# Side-chain replacements in a minibinder against an Enterococcus PTS EIIA protein

The surface this binder covered combines helices, strands and loops, with nonpolar side chains lying among charged ones. It belongs to a PTS EIIA type-2 domain-containing protein from Enterococcus. All structures and binding effects described here came from computation, not experiment.

Target sequence: MMNDNFFQVFLDQPFKDKESIQRFIAEFANRAEAEELIALLKQREKVGNTMIAEHVILPHLESPKIKQSQVLLIRLADPLDFDGKTPEVQLIIAILLKSNESQEIKKQIAQFTRRLADDEFLEKLLTAENEAHFYQLLAENN

Starting binder, 90 residues: SLKERVQELIAELAQSPEGFEAVAFILMALIMGTDEHKEEAKAALAEFAKENKKFAKEYKEIIKILDKIPLTAIPMEDVRKAIFEKVKQQ

In silico complex, binder last:
């Protein structure tokens, strides 16, 4: 069963470049293993662009070094050109997946990503006034 | 094309509660982009086809398409757009 820590929301974040964002994600997942996790994030970028919508990217990693599967929602104070080719990024949705994770948790992550197909839901996340409202949006049925 | 066909099938399944779990496994495979997750999605679809006849034909067609094209030929953004367009038509 998903607990209150499944979603981690960080609004108005001052990140100015990709490297700082990747380090934040990796250290959140496992500070001691951050360099390996950063390398995994970079390796995934080589497979393809993680942008899912205007202003929204979905970086992700899977590793035995991740202790708990989580979804990080990081909204930037200022839009960022993430990598020179992904302009005006405002919301970073990072999926942290523990290796050999249960099917139940994998389903919950995938069910969340299906909600991201709804432009109205994304617009609400981009414009939510505070963390409490952001968490209410995440908790709503869809 | 096979890419367009699989996107249409995913979008159709996404409109129905009975197809929801299948769509979730397919989306996980597209997000993670690995052969392991692709095989997990195909296995789940085969199981769903046995358990629920409503979309069994669609599940089997998706499995066949996934055997023929790589996951990189099915960008998550294009699948998301296909789902959203079908919602707007309803």
């Amino acid at each position: 069963m998903m607990n209150d820590n499944f979603f981690q929301v960080f609004l108005d974040q001052p990140f100015k470049d990709k490297e700082s964002i990747q380090r934040f994600i990796a250290e959140f997942a496992n500070r001691a293993e951050a360099e390996e996790l950063i390398a995994l994030l970079k390796q995934r970028e080589k497979v393809g662009n993680t942008m899912i919508a205007e202003h929204v990217i979905l970086p992700h990693l899977e590793s035995p070094k991740i202790k708990q599967s989580q979804v990080l929602l990081i909204r930037l104070a200022d839009p960022l050109d993430f990598d020179g080719k992904t302009p005006e990024v405002q919301l970073i949705i990072a999926i942290l997946l523990k290796s050999n994770e249960s099917q139940e948790i994998k389903k919950q992550i995938a069910q969340f990503t299906r909600r991201l197909a709804d432009d109205e839901f994304l617009e609400k996340l981009l414009t939510a006034e505070n963390e409490a409202h952001f968490y209410q949006l995440l908790a709503e049925n869809n | 094309s096979l890419k367009e066909r699989v996107q249409e099938l995913i979008a159709e399944l996404a409109q129905s509660p009975e197809g929801f779990e299948a769509v979730a496994f397919i989306l996980m495979a597209l997000i993670m982009g690995t052969d392991e997750h692709k095989e997990e999605a195909k296995a789940a679809l085969a199981e769903f086809a046995k358990e629920n006849k409503k979309f069994a034909k669609e599940y089997k067609e998706i499995i066949k398409i996934l055997d023929k094209i790589p996951l990189t030929a099915i960008p998550m953004e294009d699948v998301r757009k296909a789902i959203f367009e079908k919602v707007k038509q309803q």

Binder helix 2 lay along the target helix carrying K107, A110 and R114 and reached the strand residues L58 and H60. Helix 3 met target E62 and K106, while helix 5 covered target I52 and L116 to D119. Each trial was compared with the parent sequence, meaning the best design up to that point.

## Trial 1: F20D, M28F and M76V

With F20D, M28F and M76V together, predicted affinity rose sharply. In helix 2, binder D20 still lay against target R114 and added a salt bridge to it, while F28 put a ring where methionine had touched target I109 and A110. In helix 5, V76 kept the contact with target I52. Binder M32 gained a backbone hydrogen bond to target H60, and binder A14 lost one to R114. Charge pairing and fuller packing may both have helped, but no replacement was tested alone. All three were carried forward.

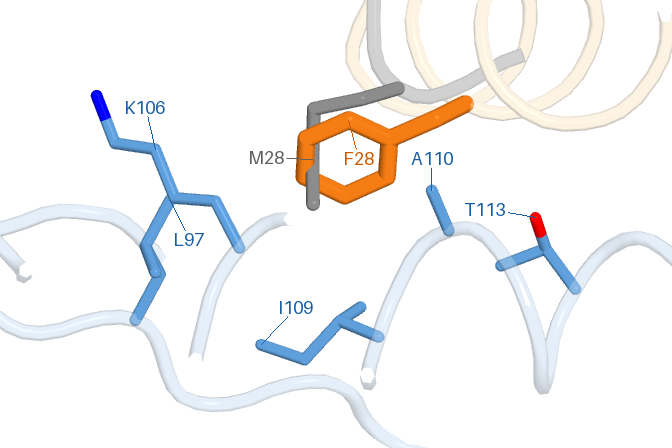
M28F near target I109 and A110, with the old side chain gray, the new one orange and target residues blue. Throughout, dashed lines are the polar contacts of just the one model drawn; the description keeps to bonds found in a majority of the models.

## Trial 2: I31N

I31N was predicted to be severely damaging. The helix 2 isoleucine had rested against target L58 and T113, with a backbone hydrogen bond to H60. Asparagine kept only L58, and its backbone bonded to target R44 instead. A small polar amide probably covered this patch poorly.

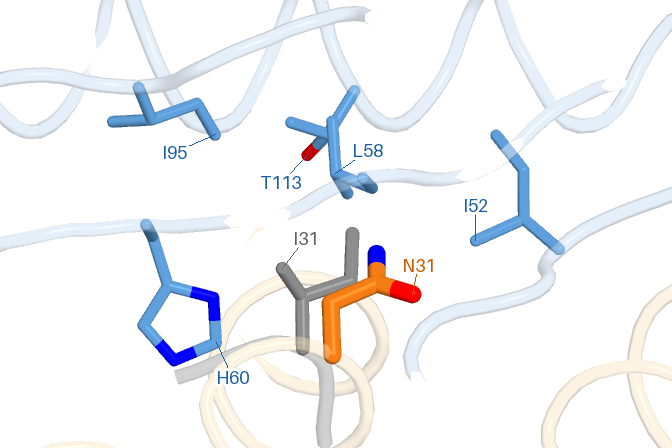
I31N among target L58, H60 and T113.

## Trial 3: E21Y

E21Y underperformed in silico. Glutamate in helix 2 had formed a salt bridge with target K107, whereas tyrosine only grazed K107 and Q111, apparently too little to repay the lost charge pair.

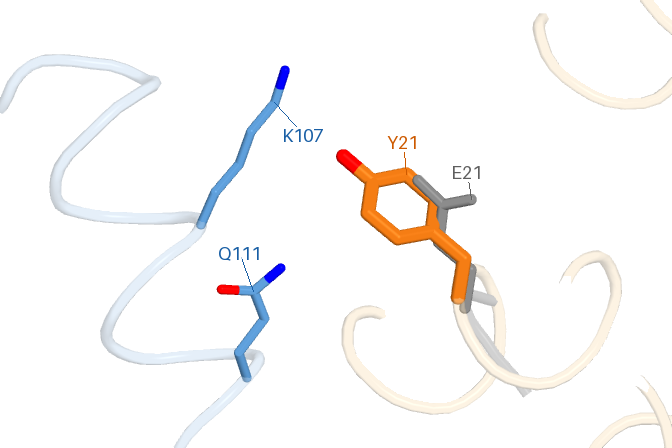
E21Y beside target K107 and Q111.

## Trial 4: E40K

Predicted affinity fell with E40K. This helix 3 replacement turned a salt bridge with target K106 into a close approach of positive charges. Repulsion likely outweighed a new contact between binder I83 and target A117.

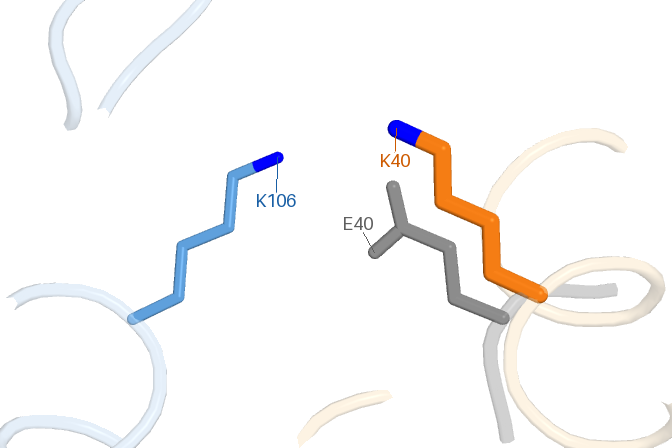
E40K next to target K106.

## Trial 5: M32H

M32H made the design less likely to bind, by the model. Like methionine, histidine at this helix 2 position touched target H60 and bonded to it through the backbone, so the contacts did not explain the drop.

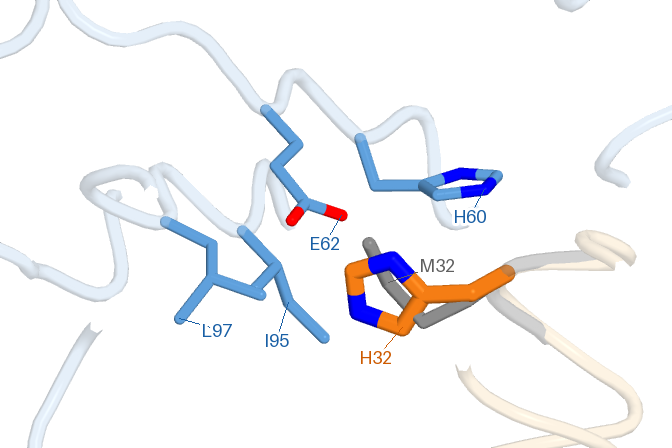
M32H with target H60, E62, I95 and L97.

## Trial 6: V76D

V76D was predicted to be damaging. Valine had leaned on target I52, but aspartate found no stable partner. The binder shifted, bringing its F84 onto target I52 and L116, while its E77 left I52 and its R80 lost a hydrogen bond there. A carboxylate was presumably a poor neighbor for that nonpolar side chain.

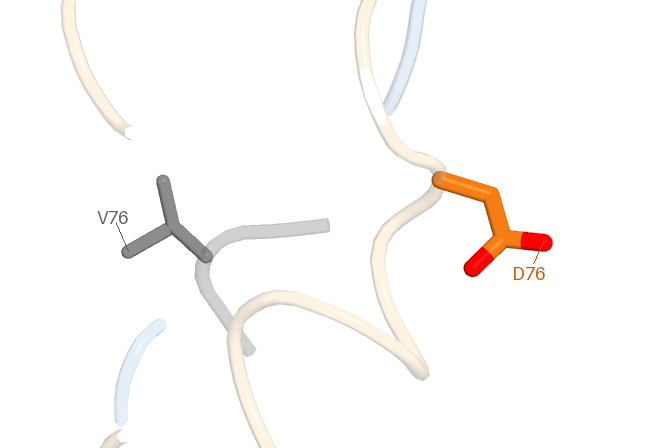
V76D, with the old binder superimposed on the new pose and no target residue close enough to draw.

## Trial 7: M32N

Predicted affinity fell steeply with M32N. Asparagine still touched target H60 and hydrogen-bonded to it, but its backbone bond moved to target R44, and binder I31 lost its own backbone bond to H60. Together with M32H, this suggested that polar groups substituted poorly for methionine.

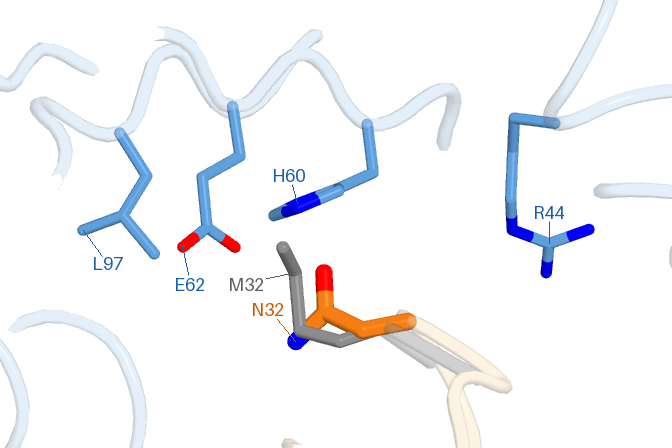
M32N near target R44, H60 and L97.

## Trial 8: V23M

The V23M variant underperformed the parent sequence in silico. Both side chains reached from helix 2 to target R114, and the unchanged contacts left the loss unexplained.

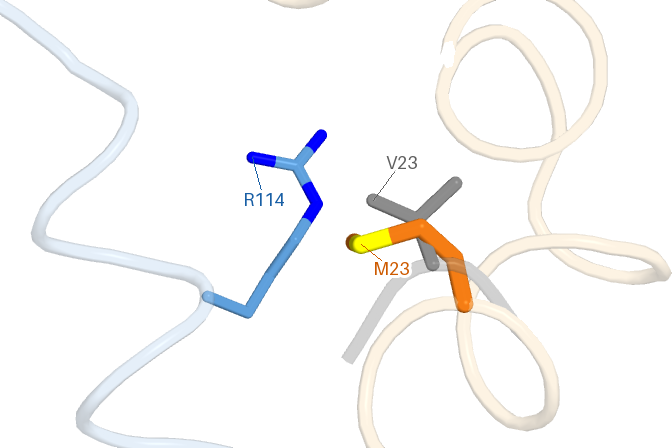
V23M beside target R114.

## Trial 9: R80E

By the model, R80E was far less likely to bind. Arginine in helix 5 had covered target I52, L116 and A117, hydrogen-bonded to the I52 and L116 backbones and paired with D119. The variant could not be placed reliably on the target. Glutamate probably suited neither the nonpolar surface nor the nearby negative charge.

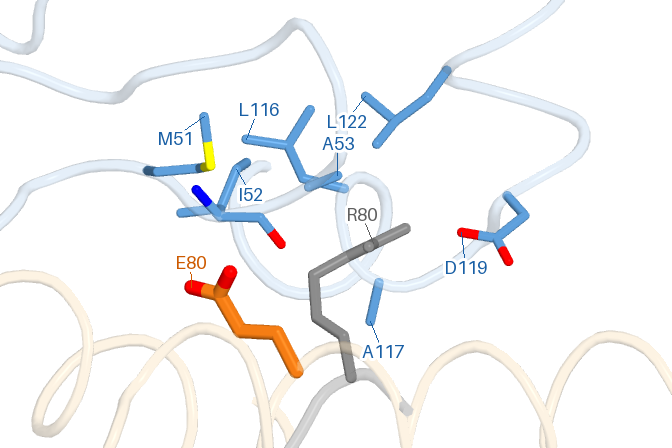
R80E overlaid on the earlier design's pose, near target I52, L116, A117 and D119.

## Trial 10: M32Y

M32Y lowered predicted affinity. Tyrosine reached beyond target H60 to L61, E62, I95 and L97, hydrogen-bonding to the L61 and I95 backbones. However, the backbone bond to H60 disappeared, and binder V76 left target I52. Despite its wider reach, the rigid ring may have fitted less well than flexible methionine.

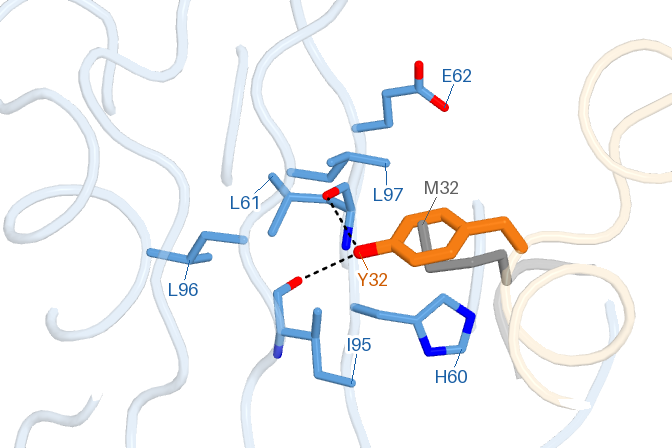
M32Y among target H60, L61, E62, I95 and L97.

## Trial 11: I83E

I83E underperformed by a wide margin in silico. The helix 5 isoleucine had only brushed target R114 and A117. Glutamate formed a salt bridge with R114, but binder D20 lost its packing there, and binder V76 and R80 lost theirs on target I52. The new charge pair may have pulled helix 5 out of a better position.

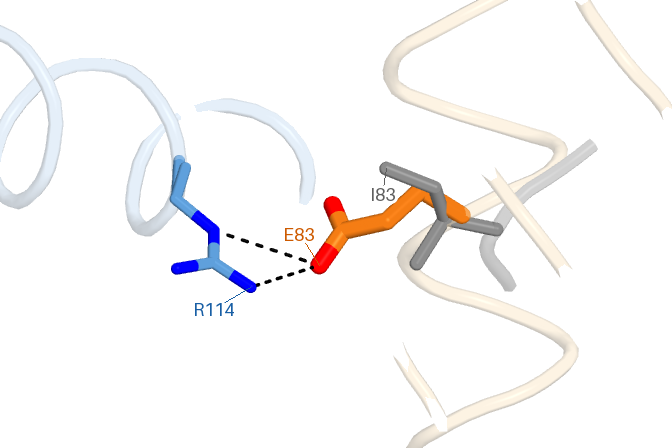
I83E near target R114, with the old binder superimposed on the new pose.

## Trial 12: I31Q

I31Q made binding much less likely, by the model. Glutamine added hydrogen bonds to target H60 and the L58 backbone but gave up isoleucine's contact with T113. Both amides tried here fared poorly, suggesting that hydrogen bonds could not stand in for branched, nonpolar bulk.

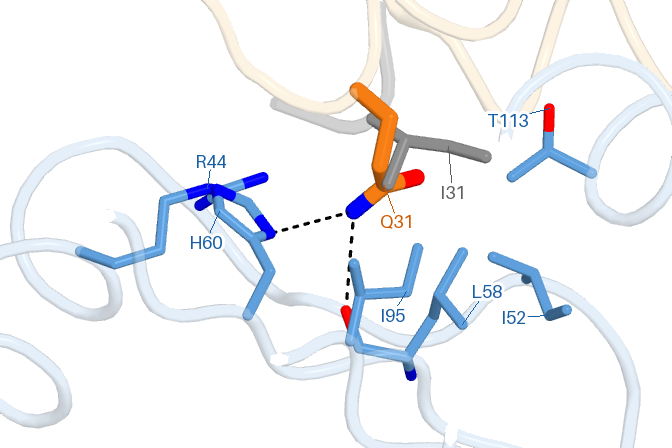
I31Q with target L58, H60 and T113.

## Trial 13: V87K

V87K was predicted to be advantageous. Neither side chain at this helix 5 position held a steady target contact, so direct interactions gave no explanation. Longer-range attraction to target D118 and D119 was one possibility. K87 joined the parent sequence.

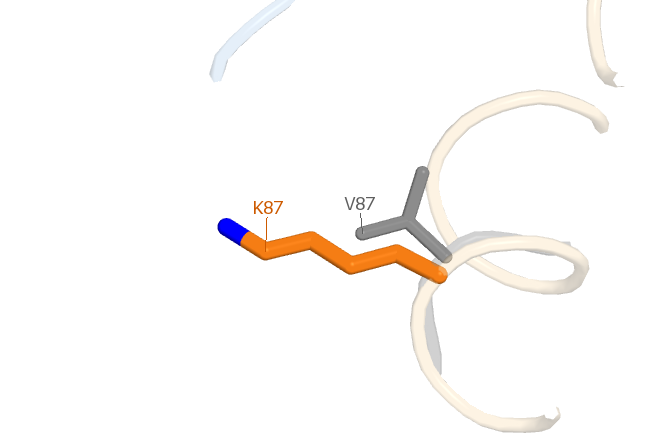
V87K, with no target residue near enough to be shown.

## Trial 14: R80K

With R80K, predicted affinity fell. Lysine retained the salt bridge to target D119, the contact with A117 and the bond to the I52 backbone, but lost the packing against I52 and the bond to L116. Positive charge alone seemed insufficient, and arginine's broad, flat end may have mattered.

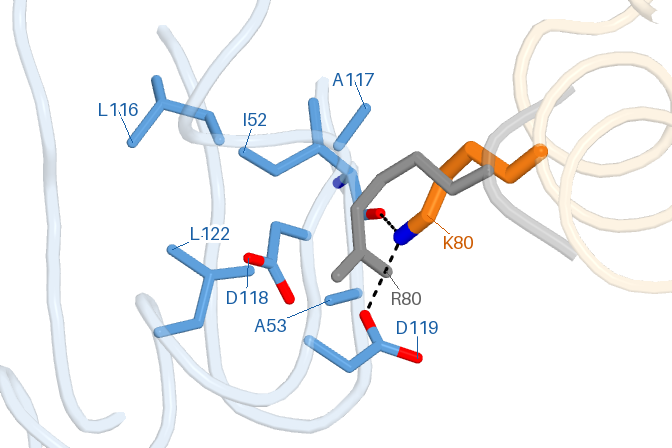
R80K among target I52, L116, A117 and D119.

## Trial 15: D20L, H37Y and R80F

The combination of D20L, H37Y and R80F underperformed in silico. Binder L20 touched target R114 without the salt bridge. In helix 3, Y37 exchanged a hydrogen bond to target E62 for contacts with L97 and K106. Binder F80 covered target I52, L116 and A117 without arginine's polar bonds, and binder E21 lost its pairing with target K107. The loss could not be assigned to any single replacement.

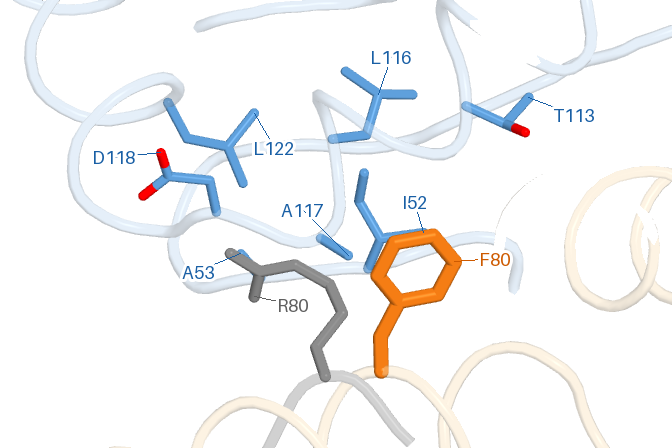
R80F near target I52, L116 and A117.

## Trial 16: A24Y

A24Y was predicted to be highly damaging. Alanine in helix 2 had sat against target A110 and R114. Tyrosine also reached K107 and Q111, while binder D20 and F25 lost their packing against that target helix. The ring was probably too large for the space between the helices.

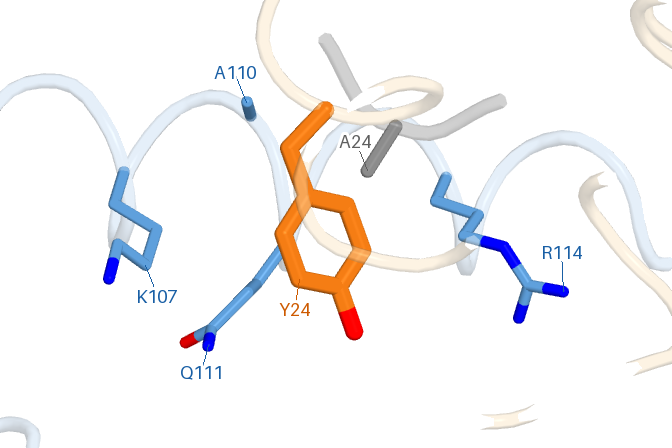
A24Y facing target K107, A110, Q111 and R114.

## Trial 17: L27Q, M32Y and E77M

Together, L27Q, M32Y and E77M sharply lowered predicted affinity. The original residues had touched target R114, H60 and I52, respectively, and the variant had no dependable modelled pose. M32Y had been unfavorable alone in an earlier parent sequence, but each replacement's share here remained unknown.

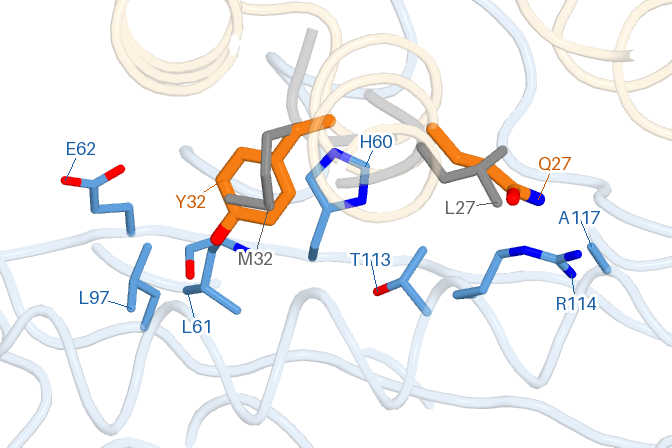
M32Y and L27Q with target H60, L97, T113 and R114.

## Trial 18: R80F

R80F alone outperformed the parent sequence in silico and was kept. Phenylalanine gave up arginine's hydrogen bonds and its salt bridge to target D119, and lay across I52, L116 and A117. Binder L27 and F28 also gained contacts with target T113 and K106, respectively. Alongside R80E and R80K, this suggested that broad nonpolar coverage mattered more than charge. It also implicated D20L, H37Y or both in the trial 15 loss.

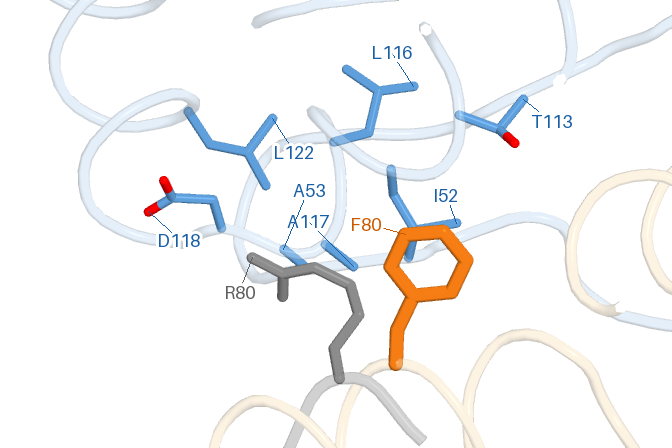
R80F beside target I52, A53, L116 and A117.

## Trial 19: T72Y

T72Y was predicted to be tolerated, with essentially no change. The threonine, in a binder loop, had only skimmed target V47, and tyrosine made no lasting contact, as might be expected at the edge of an interface. The parent sequence retained T72.

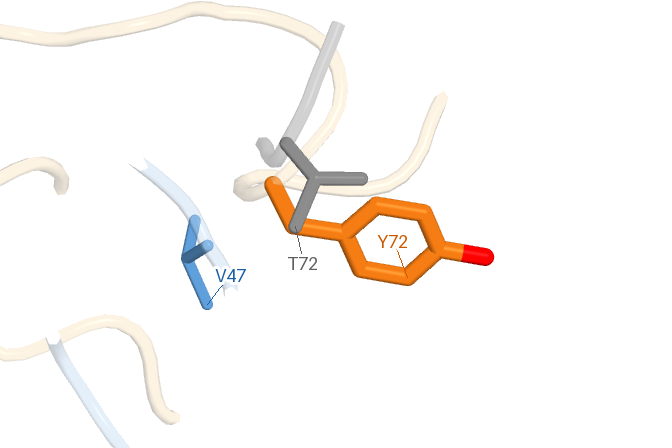
T72Y near target V47.

## The design carrying F20D, M28F, M76V, R80F and V87K

The best design overall came from trial 18: SLKERVQELIAELAQSPEGDEAVAFILFALIMGTDEHKEEAKAALAEFAKENKKFAKEYKEIIKILDKIPLTAIPVEDVFKAIFEKKKQQ

By the model, it was far more likely to bind than the starting sequence, and its interface was predicted with confidence. In this complex, binder K87 formed salt bridges with target D118 and D119, which had not appeared when it was introduced.

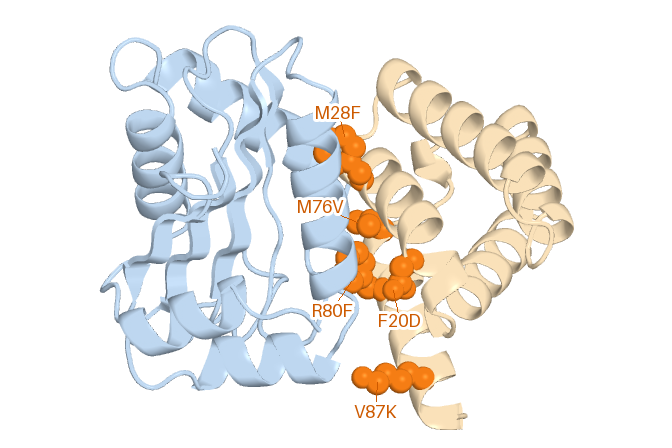
The whole final complex, with the target pale blue, the binder pale orange and side chains that differ from the start as orange spheres.

## What this target wants from a binder

The predictions favored a nonpolar center on binder helix 2: branched I31 against target L58 and T113, flexible M32 against H60, and small A24 against A110, with valine preferred to methionine at 23. On helix 5, they favored aromatic F80 over target I52, L116 and A117. Binder D20, F28 and V76 were favored as a group.

Around that center, the predictions favored complementary charges, with binder D20, E21 and E40 facing target R114, K107 and K106, and binder K87 near target D118 and D119. They disfavored polar replacements at binder positions 31 and 32, a large ring at 24, loss of the acid at 21 or 40, and acids at 76, 80 or 83, even where a replacement added hydrogen bonds or a salt bridge.